The target is a YdhG-like domain-containing protein from Terriglobia.

Target sequence: MADKESFQEVFDALKPIFEDYAGRLAIQVDKPGEYYLETKTAMRKGQRFQFGGVKIGKAYVSLHLMPIYMNPKLQSTISPELKKRMQGKSCFNFTSVDPSHVAELKKLTKAGFDEFKTWGQQFGSA

Starting nanobody, numbered sequentially along the chain: QVQLQESGGGLVQAGGSLRLSCAASGRTDGIDWMGWFRQAPGKEREFVAAVILIGGTTYNADSVKGRFTISRDNAKNTVSLQMNSLKPEDTAVYYCAAKTIRPGTFEYDEYWGQGTQVTVSS

Structure prediction before any mutation:
């Protein structure tokens, strides 16, 4: 169906944002329609922290980026147009791709990764 | 779950200082984030300051940068907000908040205090 093909196109446009970090983060999930990254080392209570990823859902394709949830200043930098796609504080929902949204998401993901590196330096050296 | 209790609000003249405290009780060992928001009459609730308990990193909103300092008190379940050089525009209800992230997921719980009034007279 056209809707499912459109969601796959959205997923294919968004997944590369996270694939750039696969060598510096751990792949948690890599299967059709679902790609998620987590920290390579255990953080608090022996658990790895989720970083972010992309999933095809029933109504939309969702992109999660945990650093936005944890850093309200980073969240405040999100454009009004991209904020319209947000659900909660760490998830963006898409039924279609826009190159400007992809570009912004790339910048946010880099800023979020730099933040996670800082946290890991305090905890992840073990 | 988690209960949050604010204290330290009140009336102060412009240029003065106040120190807010927030005590967490209940299942506090899972708290990953604690912070403060505020809401003035007729405005949306806005972020003020937070501390990430993993690593201890703090963040301040630009509007309070250099004037407010969030710190974790010696008691592990308490955070404080030192508010200096107060201005009339800082008048608001200040809410303590805490977040618990479920490891391995993007699910979380948010907990809120009842709020404490801060009034800054000119």

All structures and binding outcomes here are computed predictions, with no experimental measurement behind them.

Problem: Phe106, in the binder's CDR3, lies against the target's Tyr36, Gln50, Phe51, Gly52, His64 and Met66. After mutating phenylalanine 106 to tyrosine, how does predicted binding compare with the starting design?

Solution: It is comparable. Tyr106 keeps the same neighbors and adds a hydrogen bond to the backbone of target Gly52, with no evident benefit. The starting design remains the template, the best design so far and the one on which each mutant is built.

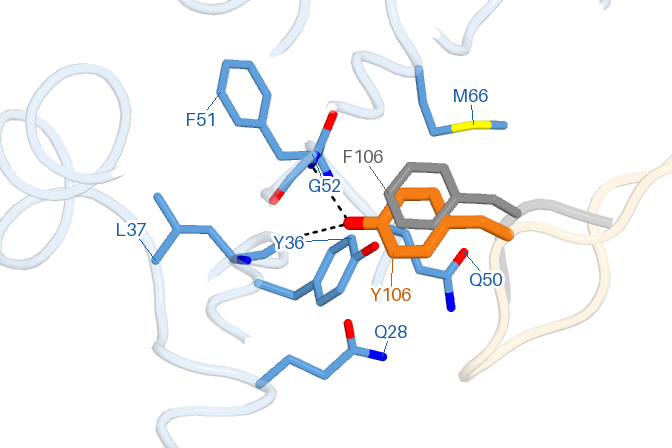
Phenylalanine 106 (gray) to tyrosine (orange), with target residues including Tyr36, Gln50 and Gly52 in blue. In every panel, a dashed line is a polar contact in that particular model; the text follows the consensus of the predictions, so the two can differ.

Problem: Ile52, in CDR2, rests on the target's Met70 and Trp119. Is changing isoleucine 52 to valine expected to leave binding better or worse?

Solution: Neither; it looks about equal, and the template is kept. The shorter valine still reaches Met70 but no longer Trp119, which suggests that this particular contact is dispensable.

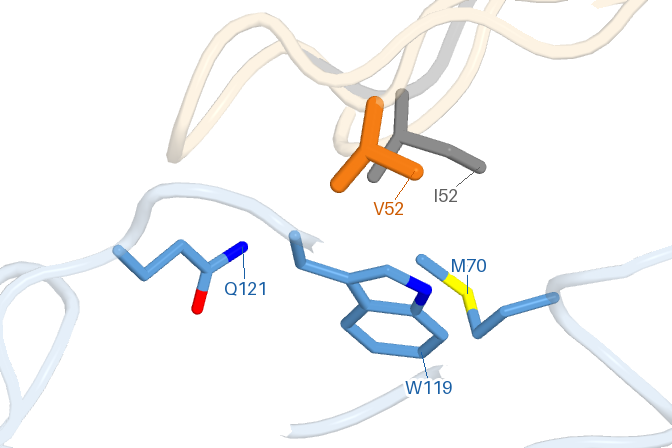
Isoleucine 52 to valine, beside target Met70, Trp119 and Gln121.

Problem: Ile101, in CDR3, meets a hydrophobic patch formed by the target's Met66, Tyr69 and Met70. Does changing isoleucine 101 to phenylalanine make the binder less effective?

Solution: No, it is predicted to be equally effective, so the template stands. Phe101 keeps Met66, trades its other partners for target Arg44 and Phe49, and hydrogen bonds to Arg44 through its backbone. The gains and losses may simply cancel.

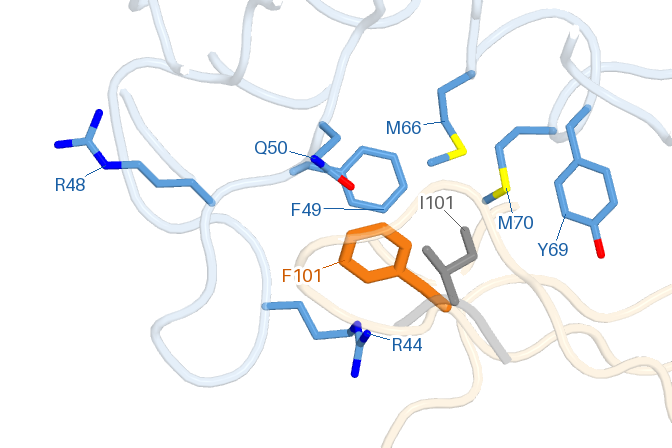
Isoleucine 101 to phenylalanine, with target Arg44, Phe49, Met66, Tyr69 and Met70.

Problem: The binder's Phe106 lies on target strands, touching residues that include Tyr36, Gly52 and His64. What is the predicted verdict on phenylalanine 106 to tryptophan?

Solution: Indifferent: no real change, and the mutation is not kept. Trp106 contacts the same target residues, so the site appears to have room for a larger ring. Elsewhere, binder Tyr59 gains a hydrogen bond to target Trp119, while binder Gly104 loses one to target Gln50.

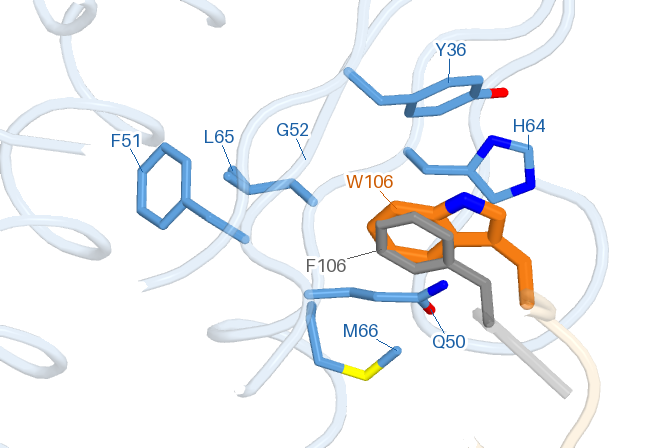
Phenylalanine 106 to tryptophan, with target Tyr36, Gly52, His64 and their neighbors.

Problem: The ring of binder Phe106 also touches the target's Gln50, Phe51 and Met66. What does changing phenylalanine 106 to isoleucine do to the modelled strength of the complex?

Solution: It weakens it, and Phe106 stays. The mutant cannot be placed on the target with confidence, so its contacts are unknown. Since phenylalanine, tyrosine and tryptophan all serve, this surface probably needs a flat aromatic ring, which a branched hydrophobic chain cannot mimic.

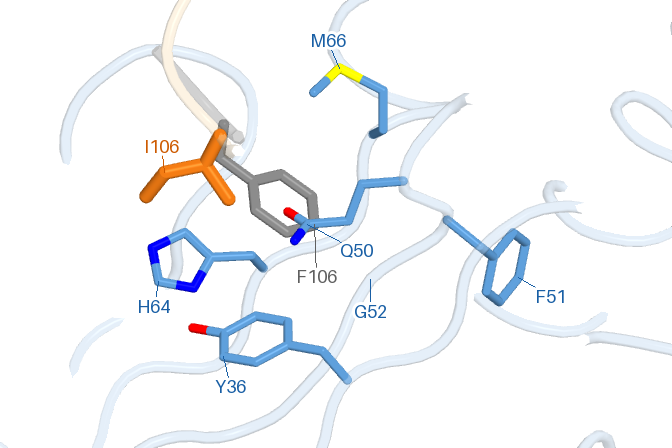
Phenylalanine 106 to isoleucine, with target Gln50, Phe51, Met66 and their neighbors.

Problem: Trp33, in CDR1, leans on target Met70 and hydrogen bonds to its backbone. For the tryptophan 33 to arginine mutant, in which direction does predicted binding move?

Solution: Downward, so the template is unchanged. No reliable bound arrangement emerges. Arginine can also donate hydrogen bonds, but it likely makes a poor substitute for a broad, rigid ring against a nonpolar methionine.

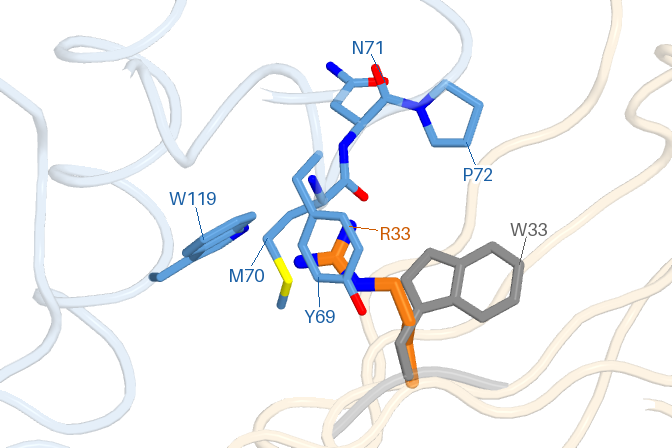
Tryptophan 33 to arginine, overlaid on the template's pose, with target Tyr69, Met70, Pro72 and Trp119.

Problem: Binder Ile101 offers a purely nonpolar side chain to target Met66, Tyr69 and Met70. After mutating isoleucine 101 to glutamine, how does binding compare with the template?

Solution: The mutant is predicted to bind comparably and is not adopted. Gln101 only grazes the target's Phe49, Gln50 and Met66, and binder Gly104 loses its backbone hydrogen bond to Gln50. With aromatic and polar replacements both tolerated, close packing at position 101 seems to matter little.

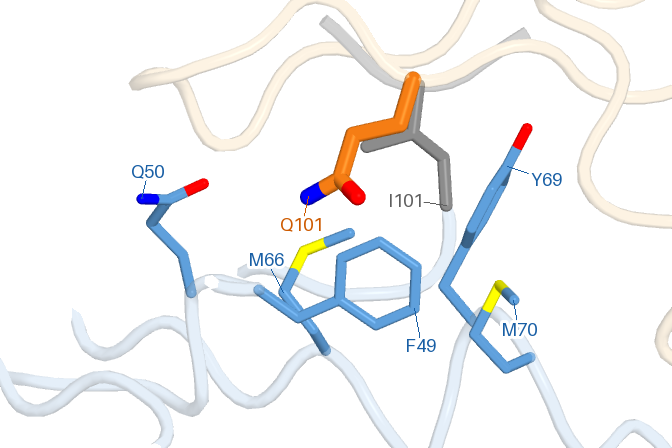
Isoleucine 101 to glutamine, with target Phe49, Gln50, Met66, Tyr69 and Met70.

Problem: Thr105, in CDR3, makes only glancing contact with target Gln50 and Met66. Does changing threonine 105 to glutamate leave computed binding better or worse?

Solution: Neither, and the template carries on. Glu105 is just as loosely engaged with the same residues. Its charge finds no partner, which may be why it makes little difference.

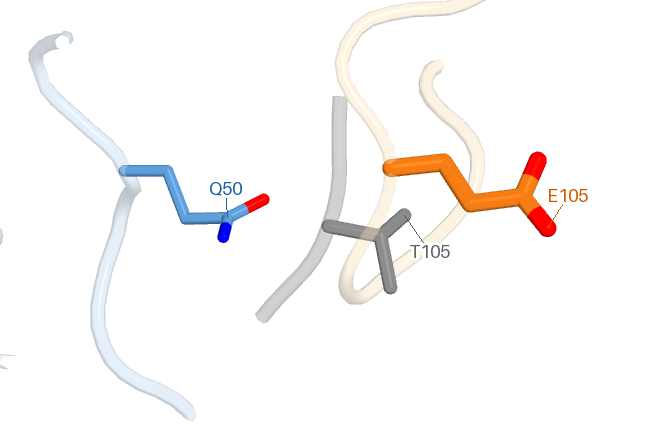
Threonine 105 to glutamate, beside target Gln50.

Problem: Asp32, in CDR1, forms a salt bridge with target Arg44. Does changing aspartate 32 to tryptophan make the binder less effective?

Solution: No, it is predicted to be more effective, and this mutant becomes the template. The salt bridge is gone and Trp32 only brushes target Arg44 and Met70, while the backbone of binder Asp29 gains a hydrogen bond to Arg44. The loop may settle differently around the large ring, but these contacts do not fully explain the gain.

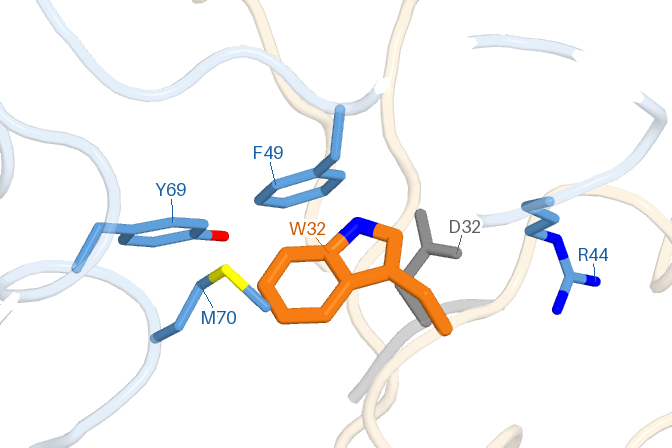
Aspartate 32 to tryptophan, with target Arg44, Phe49, Tyr69 and Met70.

Problem: In the new template, binder Thr105 just reaches target Gln50. What is the binding verdict on threonine 105 to tyrosine?

Solution: Indifferent: no real change is predicted, and threonine stays. Tyr105 hydrogen bonds to Gln50, but through its backbone. As with glutamate, the side chain appears to contribute little.

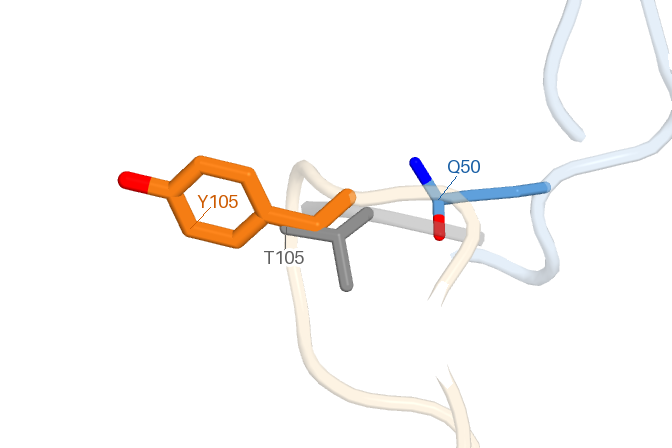
Threonine 105 to tyrosine, beside target Gln50.

Problem: Glu110, in CDR3, hydrogen bonds to target Tyr69 and forms a salt bridge with target Lys89. What does changing glutamate 110 to phenylalanine do to the predicted strength of the complex?

Solution: It weakens it greatly, and the mutation is dropped. The binder no longer has a trustworthy position on the target. Phenylalanine can make neither of the polar interactions, a likely reason for the loss.

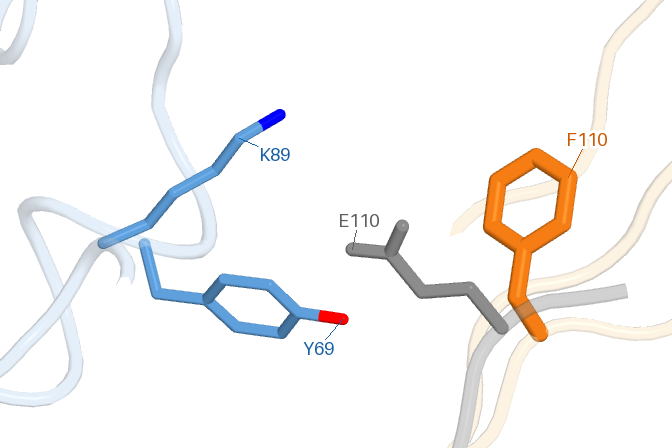
Glutamate 110 to phenylalanine, with target Tyr69 and Lys89.

Problem: Gly104, in CDR3, lightly touches the target's Gln28 and Gln50. For the glycine 104 to serine mutant, which way does modelled binding go?

Solution: Downward, so glycine stays. Ser104 makes the same faint contacts, while binder Asp29 loses its backbone hydrogen bond to target Arg44. The local contacts offer no explanation; possibly the loop relies on backbone angles that glycine adopts most easily.

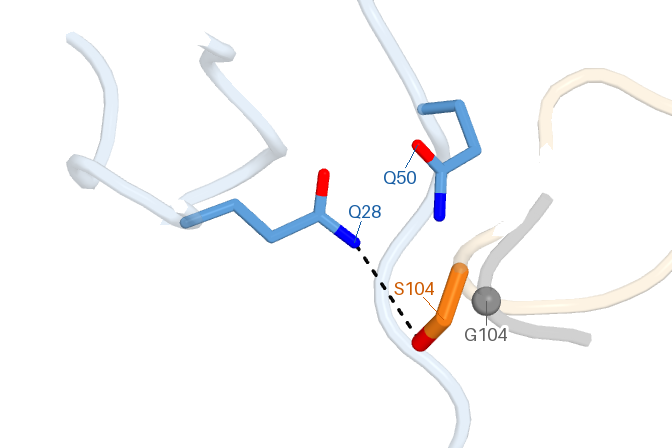
Glycine 104 to serine, with target Gln28 and Gln50.

Problem: Tyr108, in CDR3, sits against target Tyr69. After mutating tyrosine 108 to phenylalanine, how does binding compare with the template?

Solution: The mutant is predicted to bind worse and is set aside. Its placement is too uncertain to read contacts from. Only a hydroxyl group is removed, which suggests that an aromatic ring here benefits from a polar tip.

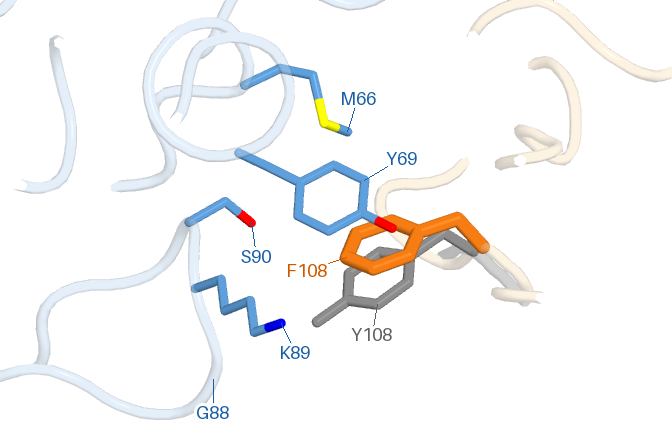
Tyrosine 108 to phenylalanine, with target Met66, Tyr69 and Lys89.

Problem: Binder Glu110 still pairs with the target's Tyr69 and Lys89. Is changing glutamate 110 to serine expected to leave binding better or worse?

Solution: Worse, and the template holds. No convincing complex forms in the model. A small polar residue and a large nonpolar one both fall short here, so glutamate's negative charge and reach are probably what count.

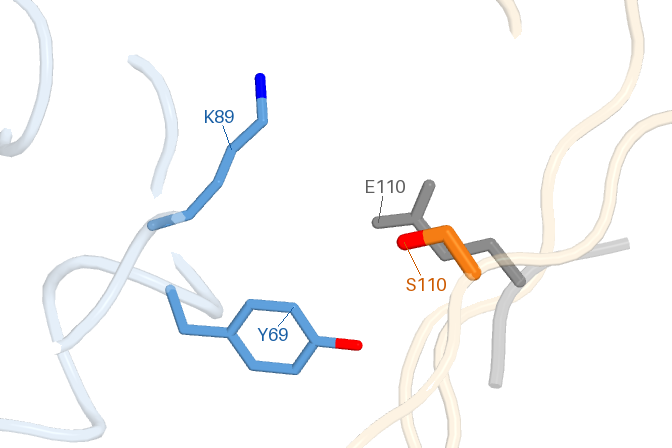
Glutamate 110 to serine, with target Tyr69 and Lys89.

Problem: Ile54, in CDR2, contacts the target's Arg44 and Phe123. Does changing isoleucine 54 to valine make the binder less effective?

Solution: No, it is computed to be more effective, and the template now carries Trp32 and Val54. Valine keeps both contacts. Binder Trp32 now settles against target Met43 and Arg44, and a backbone hydrogen bond to Arg44 is gained at binder Leu53 as the one from Asp29 is lost. Trimming the side chain may let CDR1 and CDR2 fit this target loop more closely.

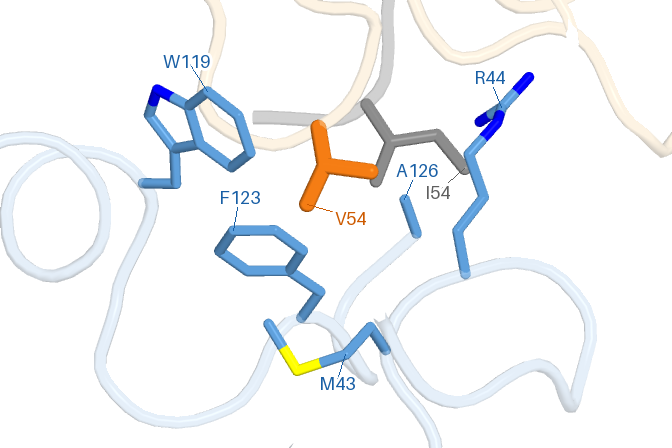
Isoleucine 54 to valine, with target Met43, Arg44, Trp119 and Phe123.

Problem: In this template, binder Tyr108 rests on target Tyr69 and hydrogen bonds to the backbone of target Lys89. What is the verdict on tyrosine 108 to isoleucine?

Solution: Favorable: stronger binding is predicted, and Ile108 joins the template. It gives up the hydrogen bond but touches target Met66 as well as Tyr69, while binder Val54 shifts from target Phe123 to Trp119. Phenylalanine also lacks the hydroxyl yet fares worse, though on an earlier template, so the gain probably comes from how the branched shape fits this hydrophobic patch.

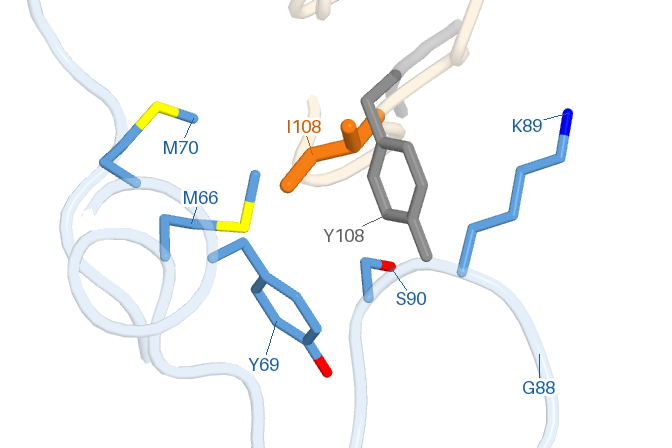
Tyrosine 108 to isoleucine, with target Met66, Tyr69, Met70 and Lys89.

Problem: Ile31, in CDR1, hydrogen bonds through its backbone to target Arg44. What does changing isoleucine 31 to leucine do to the modelled strength of the complex?

Solution: It weakens it sharply, so isoleucine stays. Leu31 keeps the hydrogen bond, but binder Ile52 loses contact with target Met70, and binder Val54 with target Trp119. The side chain at position 31 may help hold the neighboring loops in shape, although its own target contact does not explain so large a drop.

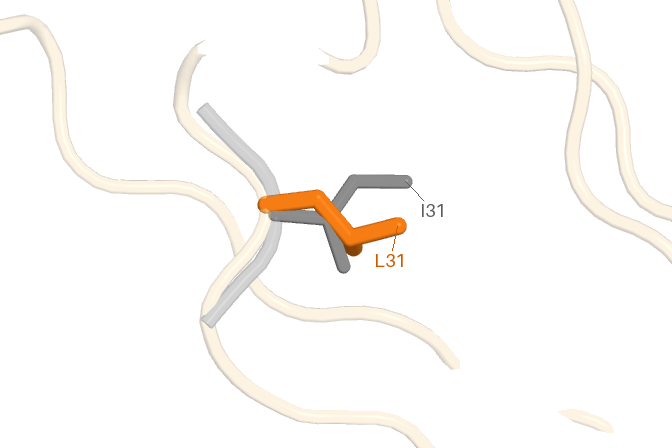
Isoleucine 31 to leucine, with no target residue near enough to be drawn.

Problem: The backbone of binder Gly104 now hydrogen bonds to target Gln28. For the glycine 104 to arginine mutant, in which direction does predicted binding move?

Solution: Steeply downward, and the mutation is rejected. Arg104 loses that bond and merely skims target Gln28 and Gln50. Binder Ile52 and Val54 again part from target Met70 and Trp119, respectively. Together with the serine result, this suggests that a side chain here disturbs the loop and the way the binder sits.

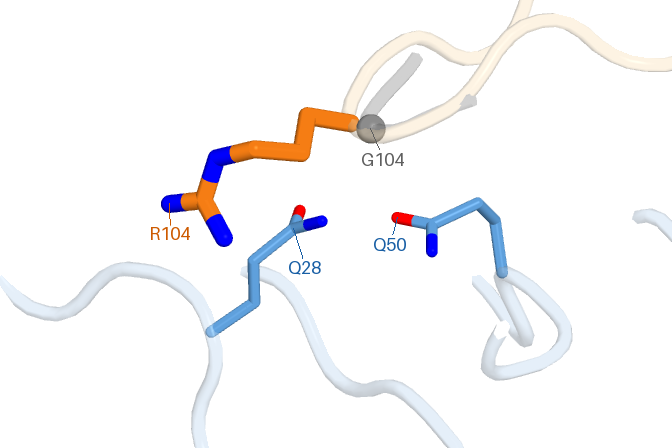
Glycine 104 to arginine, with target Gln28 and Gln50.

The best design overall combines aspartate 32 to tryptophan, isoleucine 54 to valine and tyrosine 108 to isoleucine. It is predicted to bind far better than the starting nanobody, and its interface is modelled with moderate confidence.

Final sequence: QVQLQESGGGLVQAGGSLRLSCAASGRTDGIWWMGWFRQAPGKEREFVAAVILVGGTTYNADSVKGRFTISRDNAKNTVSLQMNSLKPEDTAVYYCAAKTIRPGTFEIDEYWGQGTQVTVSS

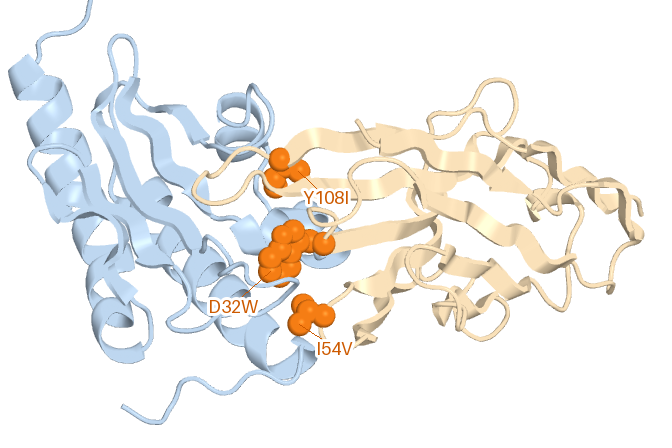
The whole final complex, with the target in pale blue, the binder in pale orange and the side chains that differ from the start as orange spheres.

The predictions favor a binder that covers the target's hydrophobic patch at Met66, Tyr69 and Met70 and the strands beside it. In the binder, that means tryptophan at 33, a branched isoleucine at 108 and an aromatic ring at 106, where phenylalanine, tyrosine and tryptophan do about equally well. Against the target loop bearing Met43 and Arg44, they favor tryptophan at binder position 32, even at the cost of a salt bridge, along with a compact valine at 54.

They also favor acidic side chains near target Lys89. Glutamate is the best residue tried at binder position 110, although in the final model its neighbor Asp109 makes the salt bridge. Binder Tyr59 hydrogen bonds to target Glu115 and Trp119, and binder Asp62 pairs with target Lys73, but neither is tested by mutation. Binder positions 52, 101 and 105 tolerate the replacements tried without gaining from them.

The changes to avoid in the binder, according to the predictions, are removing the ring at 106 or the charge at 110, and placing arginine at 33 or phenylalanine at 108. Gly104 and Ile31 are also best kept: they meet the target through their backbones, and probably matter for the shape they give their loops.